# Tuning a minibinder against a RidA family protein

The target is a RidA family protein from Pseudomonadota: MRVGNTVYLAAQTPVVPETNEVAEGGFEGQLHQTFRNLRAMAQACDCTLANVVQVTVYITDISKFGTMNSIMAEYFPQPYPARTTVGAASLARGTMVAIDAILALPD

The starting binder is a 68-residue miniprotein: SLREILMRGFNVDFVFYKNENGEDIVTIYVFDPKGKEAHRSFFVSDFGADMAAEKEAYAEELVEELLQ

The two are predicted to dock like this:
Amino acid sequence: MRVGNTVYLAAQTPVVPETNEVAEGGFEGQLHQTFRNLRAMAQACDCTLANVVQVTVYITDISKFGTMNSIMAEYFPQPYPARTTVGAASLARGTMVAIDAILALPD
Amino acid sequence: SLREILMRGFNVDFVFYKNENGEDIVTIYVFDPKGKEAHRSFFVSDFGADMAAEKEAYAEELVEELLQ
């Protein structure tokens, strides 16, 4: 959803778009797939992950915060988006992570 | 401001979770550009009406700790 120069992306899940299956590889595999899905959504808006100004990360196992932080750095350039991380009791389809994002459109 | 902190190359994360007693916690992490960390935890109930402004102020304090 776009409001002026701001784009609100629906929450991305670790679902592989081609198969509609949850990505394999545990938390790390799911997180990588979720970032790839987010990147694809940004590209559909003629953006990249560099345009993301805020993310909200939902994880079911808060002990994975360090791993999440390390993997996120592989996808986002500096300056990093503002980040909120929320420990969730559960996520749909038994997934371990979901991420929503707010993008600022380039001038 | 949070934007100024991020533009200087710092990383900031507001991490919300429940502790062992079921109490709502927020831990504010700040990392400098080289990855040096500072953090501080709060009960969510300790925040007032403008929690966003209070979290930003604490993030600024953590930046100052890293600069010392």
């Amino acid at each position: 959803m776009r409001v002026g120069n701001t784009v609100y992306l629906a929450a991305q899940t670790p679902v592989v778009p081609e198969t509609n299956e949850v990505a394999e590889g545990g938390f790390e595999g799911q997180l990588h797939q979720t970032f790839r899905n987010l990147r694809a959504m940004a590209q559909a808006c003629d953006c990249t992950l560099a345009n993301v100004v805020q993310v909200t990360v939902y994880i079911t196992d808060i002990s994975k915060f360090g791993t999440m932080n390390s993997i996120m750095a592989e996808y986002f350039p500096q300056p990093y988006p503002a980040r909120t991380t929320v420990g969730a009791a559960s996520l749909a389809r038994g997934t371990m992570v979901a991420i929503d994002a707010i993008l600022a459109l380039p001038d | 401001s949070l934007r100024e902190i991020l533009m200087r190359g710092f990383n900031v994360d507001f991490v919300f979770y429940k502790n062992e007693n079921g109490e709502d916690i927020v831990t504010i992490y700040v990392f400098d550009p080289k990855g040096k960390e500072a953090h501080r935890s709060f009960f969510v109930s300790d925040f007032g009406a403008d929690m966003a402004a209070e979290k930003e102020a604490y993030a600024e304090e953590l930046v100052e700790e890293l600069l010392q």

The site on the target combines strand residues (I59 and A82 through G87), helix residues (I62, F65 and N69) and a loop from Q78 to P81. The binder's first strand pairs with the target's backbone at R83, T85 and G87. Its first helix sits by target P79 and A82, and its second strand reaches target F65.

All structures and binding effects here are computed from models, with nothing measured. Each variant carries a mutation in the binder and is compared with the template, the best design so far.

## 1. V15F

Problem: V15, in the binder's first strand, packs against target I62, F65 and T85. What does a larger, aromatic phenylalanine do here?

Solution: Predicted affinity is about the same, so the template keeps valine. F15 holds those contacts and also reaches target I59, with no clear benefit in this design.

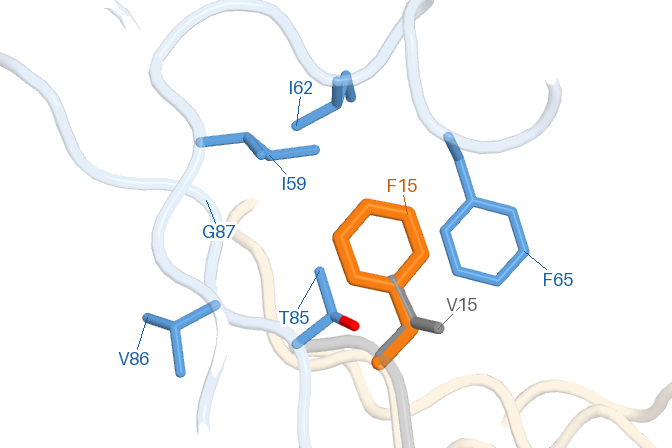
V15F near target I59, I62, F65 and T85, with the old side chain gray, the new one orange and target residues blue. The close-ups each come from a single predicted structure, whose polar contacts are dashed; the description keeps to bonds found in a majority of the models.

## 2. N11M

Problem: N11, in the same strand, hydrogen-bonds to target N69 and rests against Y80. How does nonpolar methionine compare?

Solution: Predicted affinity is higher, and N11M joins the template. M11 gives up the hydrogen bond and packs against both residues. Binder V12 gains a backbone hydrogen bond with target R83, and binder F31 now touches target N69. Nonpolar packing and longer strand pairing probably outweigh the lost bond.

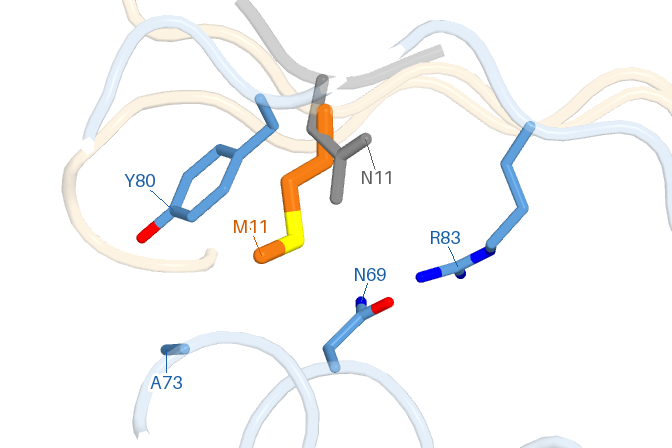
N11M with target N69, A73, Y80 and R83.

## 3. F14N

Problem: F14 pairs through its backbone with target R83 and T85. What happens when its ring gives way to a small amide?

Solution: F14N is predicted to destabilize the complex and is dropped. The backbone bonds survive, so the contacts don't explain the loss. Asparagine favors strands less than phenylalanine does, which may contribute.

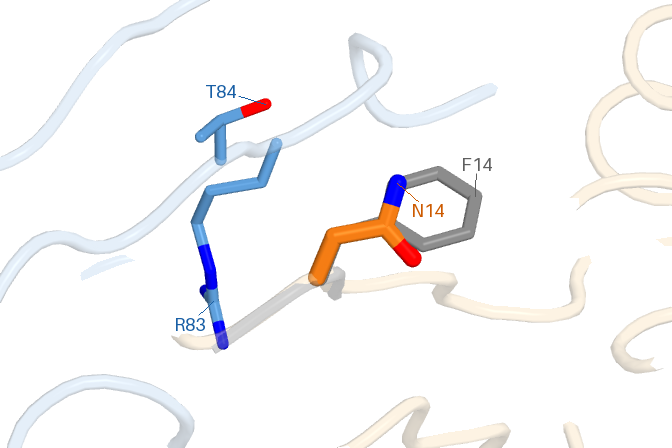
F14N beside target R83 and T84.

## 4. L6V

Problem: In the template, L6 on the first helix packs against target P81 and A82. What is the effect of shortening it to valine?

Solution: Predicted binding is much weaker, and leucine stays. The variant cannot be placed reliably on the target, so its contacts are unknown. Valine's shorter reach and lower helix preference are possible causes.

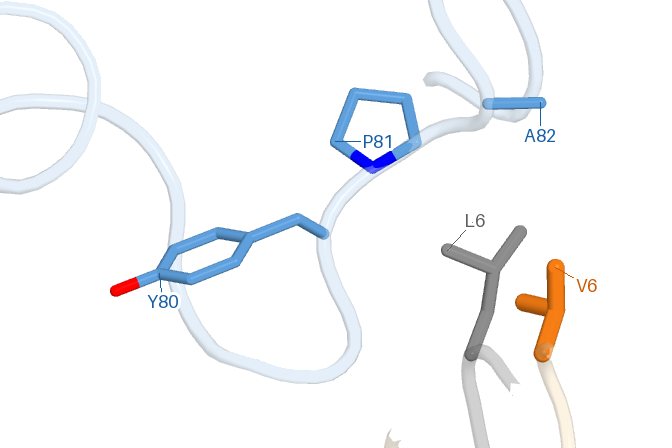
L6V with target Y80, P81 and A82.

## 5. M7Y

Problem: Next along the helix, M7 lies against target P79. How does tyrosine fare?

Solution: Predicted affinity holds steady, and methionine remains. Y7 touches the same proline. Aromatic rings often stack well on proline, but here that seems to offer no advantage.

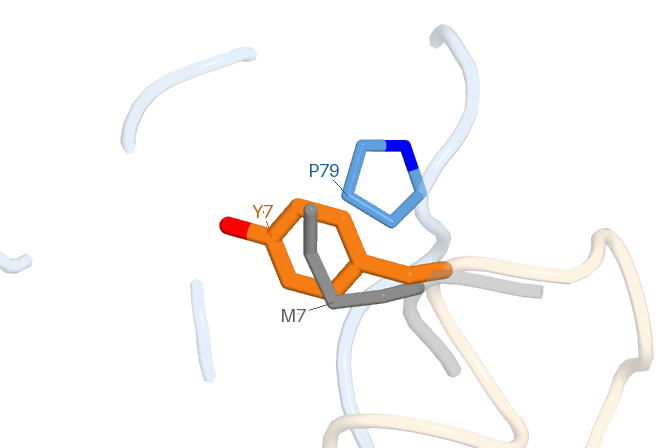
M7Y next to target P79.

## 6. Y29M

Problem: Y29, on the second strand, packs against target F65. What changes with a flexible methionine?

Solution: The variant is expected to bind about as well and is not adopted. M29 still meets target F65, suggesting that this contact needs no aromatic ring.

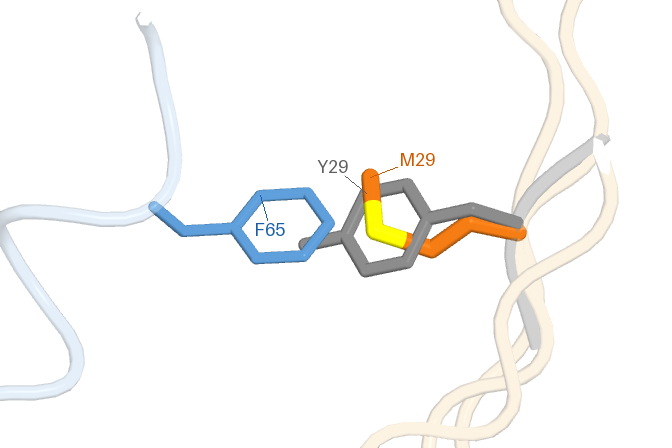
Y29M next to target F65.

## 7. G9A

Problem: G9, in the loop after the first helix, only grazes target Q78 and Y80. What does adding a methyl group do?

Solution: Predicted affinity is lower, so glycine is kept. A9 packs against target Q78, yet the added contact doesn't pay off. The loop may need a backbone shape that glycine adopts more easily.

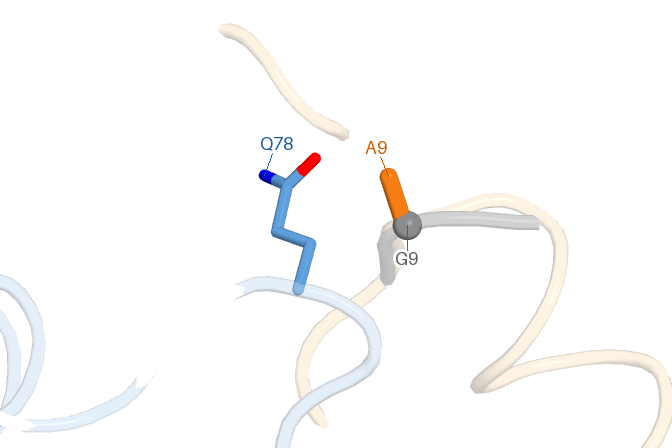
G9A beside target Q78.

## 8. L6I

Problem: L6 contacts target P81 and A82. How does isoleucine, the same size but branched closer to the backbone, compare?

Solution: L6I is expected to be a weaker binder and is set aside. I6 keeps target A82 but misses P81. Binder M7 leaves target P79, and binder M11 and F31 leave target N69. New contacts, from binder M11 to target R83 and a hydrogen bond from the binder's P33 backbone to target Q78, don't compensate. The altered branching seems to shift how the binder sits.

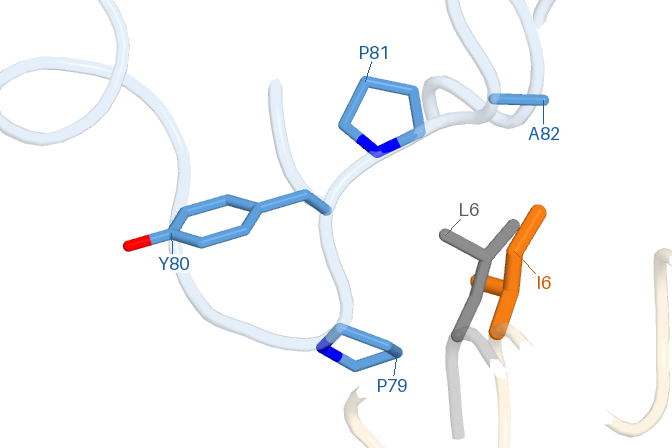
L6I with target P79, Y80, P81 and A82.

## 9. M7V

Problem: M7 rests on target P79. What if it shrinks to valine?

Solution: Predicted binding is essentially unchanged, as is the template. V7 hardly reaches the proline. Together with M7Y, this suggests the contact contributes little.

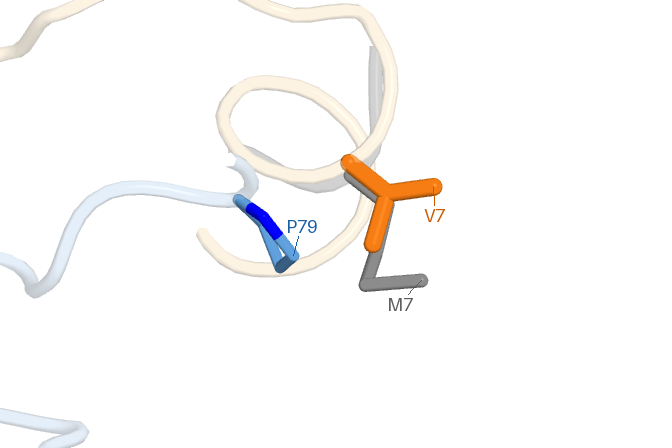
M7V next to target P79.

## 10. F31W

Problem: F31, on the second strand, packs against target F65 and N69. What does tryptophan's double ring do?

Solution: F31W is predicted to stabilize the complex and is carried forward alongside N11M. W31 has the same partners, so the gain probably comes from covering more of the target's helix.

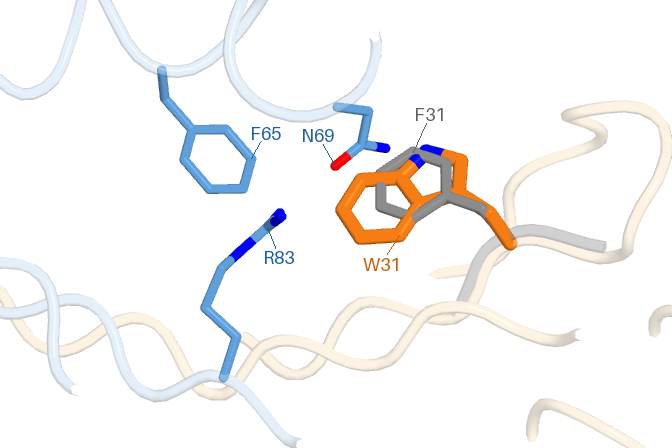
F31W with target F65, N69 and R83.

## 11. W31Q

Problem: W31 now lies across target F65 and N69. How does polar glutamine fare in its place?

Solution: Predicted affinity is lower, and tryptophan stays. Q31 touches and hydrogen-bonds to target N69 but loses F65, while binder M11 picks up target A73. As at position 11, nonpolar packing appears to be worth more than a hydrogen bond to target N69.

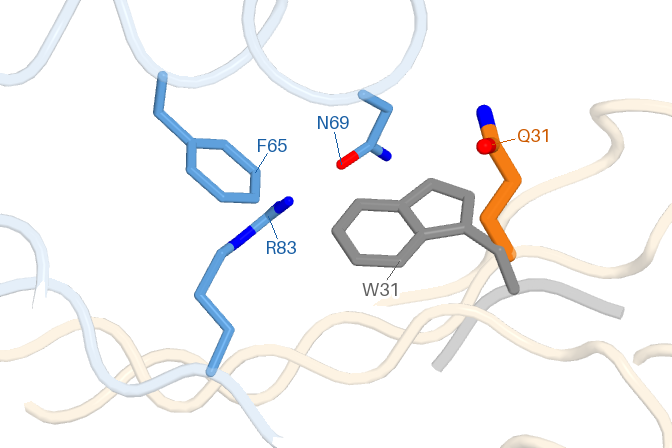
W31Q with target F65, N69 and R83.

## 12. L6Y

Problem: L6 sits against target P81 and A82. What follows from a switch to the larger tyrosine?

Solution: Predicted binding is far weaker, and L6Y is discarded. Y6 retains only target A82. Binder M7 loses target P79, binder M11 and W31 lose target N69, and M11 gains target R83. The resemblance to L6I suggests that leucine's shape matters more than bulk.

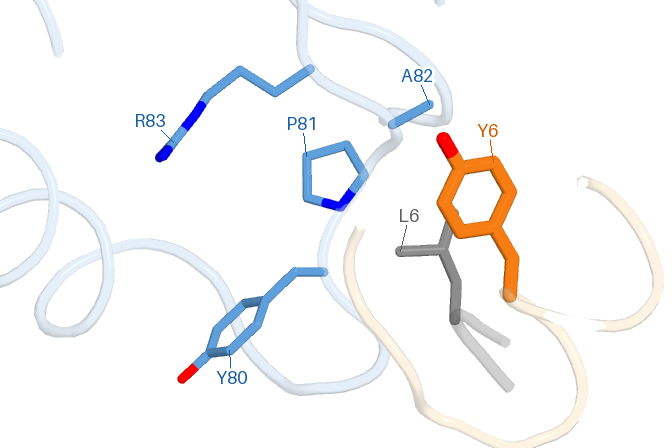
L6Y with target Y80, P81, A82 and R83.

## 13. D13E

Problem: D13, in the first strand, forms a salt bridge with target R83, hydrogen-bonds to the side chain and backbone of T85, and packs against F65 and R83. What happens with the same charge on a longer side chain?

Solution: D13E is predicted to destabilize the complex severely, so aspartate remains. No dependable bound arrangement emerges. The extra methylene probably pushes the carboxylate past the spot where it can serve both target R83 and T85.

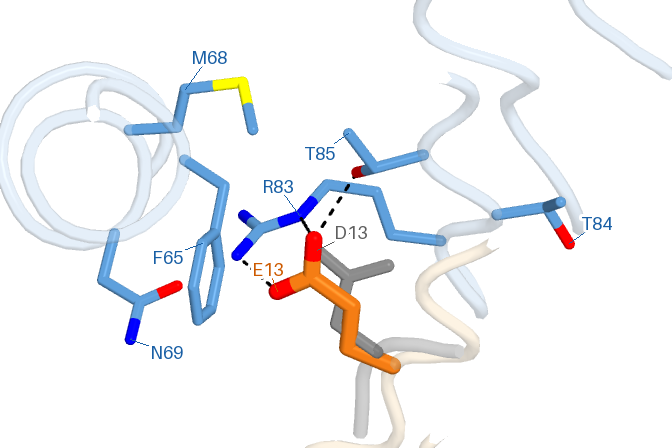
D13E among target F65, R83, T84 and T85.

## 14. F16Y

Problem: F16 packs against target T84, and its backbone pairs with T85 and G87. What does a hydroxyl on the ring change?

Solution: Predicted affinity stays level, and the template keeps phenylalanine. Y16 makes the same contacts, and its hydroxyl finds no hydrogen-bond partner on the target.

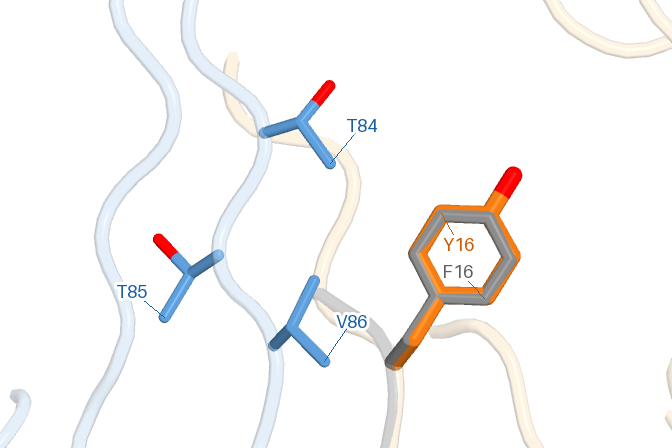
F16Y beside target T84, T85 and V86.

## 15. V15P

Problem: V15 touches target I62, F65 and T85 from within the paired strand. How does proline behave there?

Solution: V15P is expected to be a much weaker binder and is dropped. P15 keeps only target F65. Binder F14 loses its backbone bond with target T85, though binder M11 gains target A73. Proline's ring restricts the backbone and removes its amide hydrogen, which likely distorts the strand.

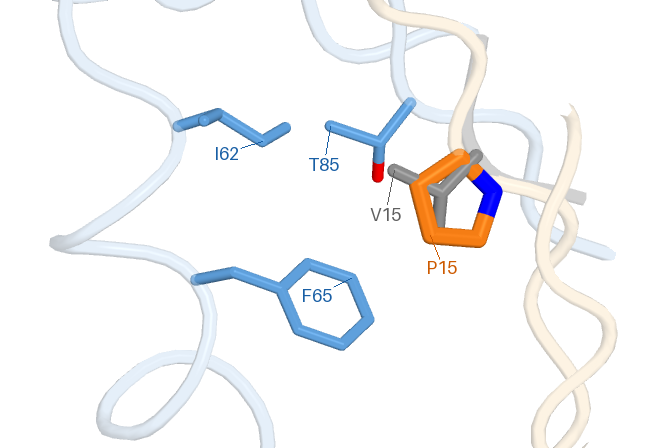
V15P with target I62, F65 and T85.

## 16. F16R

Problem: F16 lays its ring on target T84 while pairing with T85 and G87. What does a charged arginine do instead?

Solution: Predicted binding is about equal, so F16 stays. R16 loses the packing against target T84 but keeps both backbone partners. With F16Y, this suggests that the backbone does most of the work here.

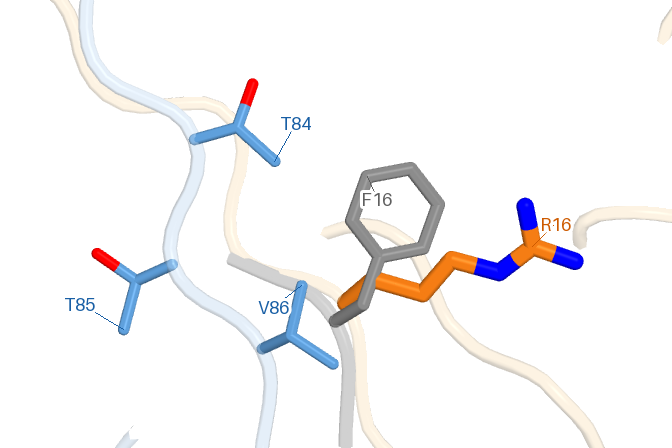
F16R beside target T84, T85 and V86.

## 17. L6V

Problem: L6 still contacts target P81 and A82. How does valine fare now that the template includes W31?

Solution: Predicted affinity is again far lower, and leucine is retained. This time the model shows V6 touching target A82 but not P81. Binder M7 loses target P79, and binder M11 and W31 lose target N69, with M11 gaining target M72 and R83. Isoleucine, tyrosine and valine all lose the same contacts, so leucine probably helps seat this whole end of the binder.

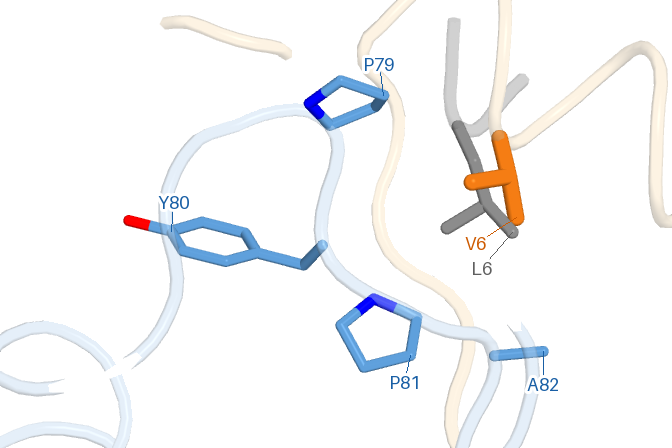
L6V with target P79, Y80, P81 and A82.

## 18. V15S

Problem: V15 packs against target I62, F65 and T85. What is the effect of a small, polar serine?

Solution: Predicted affinity barely moves, and valine remains. S15 only brushes target F65 and T85, and binder D13 loses its hydrogen bond to the backbone of target T85. Valine's packing seems to add little, so the cost of proline more likely came from distorting the strand.

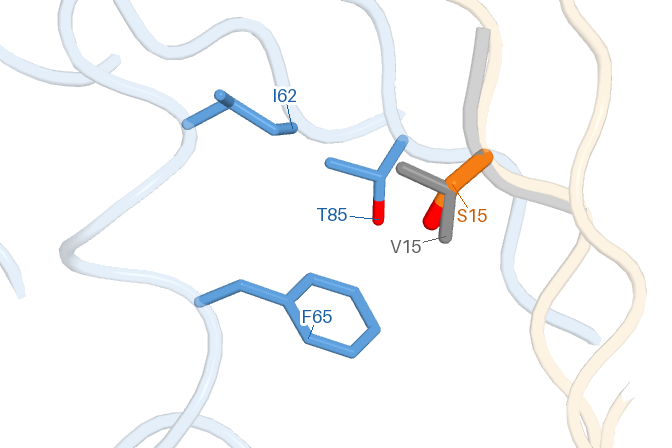
V15S with target I62, F65 and T85.

## 19. V15F

Problem: V15 has the same partners as at the start, target I62, F65 and T85. What does phenylalanine do in a template carrying N11M/F31W?

Solution: Predicted binding is stronger, and V15F enters the template. F15 adds target I59, just as in the first variant, so its contacts don't explain the different outcome. Perhaps M11 and W31 settle the binder so that the ring packs more effectively, though neither is tested separately with F15.

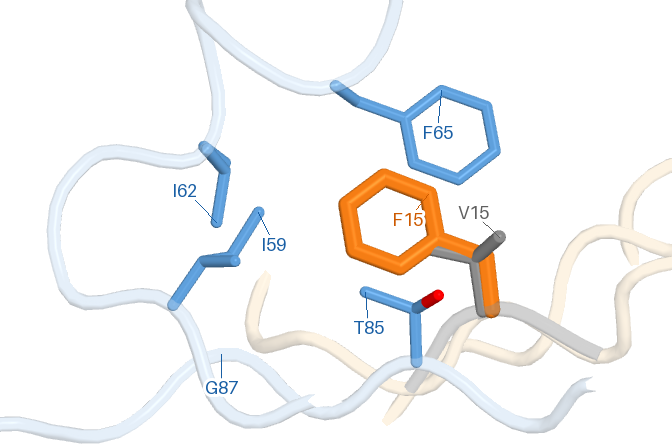
V15F with target I59, I62, F65 and T85.

## The resulting design

The best design carries N11M/V15F/F31W. It has a confidently modelled interface and much higher predicted affinity than the starting binder.

Its sequence is: SLREILMRGFMVDFFFYKNENGEDIVTIYVWDPKGKEAHRSFFVSDFGADMAAEKEAYAEELVEELLQ

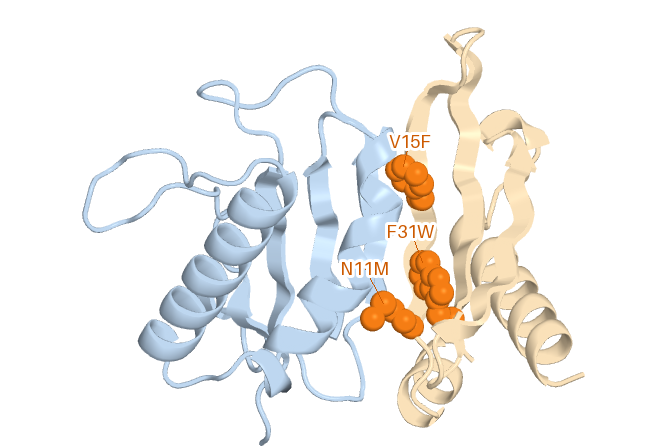
The whole final complex, with the target pale blue, the binder pale orange and side chains that differ from the start as orange spheres.

## What this target wants

The predictions favor an undistorted binder strand, with the backbones of positions 12, 14 and 16 paired to target R83, T85 and G87. Two side chains look especially particular: aspartate at 13, linking target R83 and T85, and leucine at 6, against target P81 and A82.

Along the target's helix, the models prefer large, mostly nonpolar side chains. These are methionine at 11 against target N69 and Y80, tryptophan at 31 over target F65 and N69, and, with those two present, phenylalanine at 15 reaching target I59. Binder positions 7, 16 and 29 tolerate the substitutions tried.

The predictions argue against replacing L6, lengthening D13, or putting alanine at 9, asparagine at 14 or proline at 15. They also disfavor trading packing at 11 or 31 for a hydrogen bond to target N69.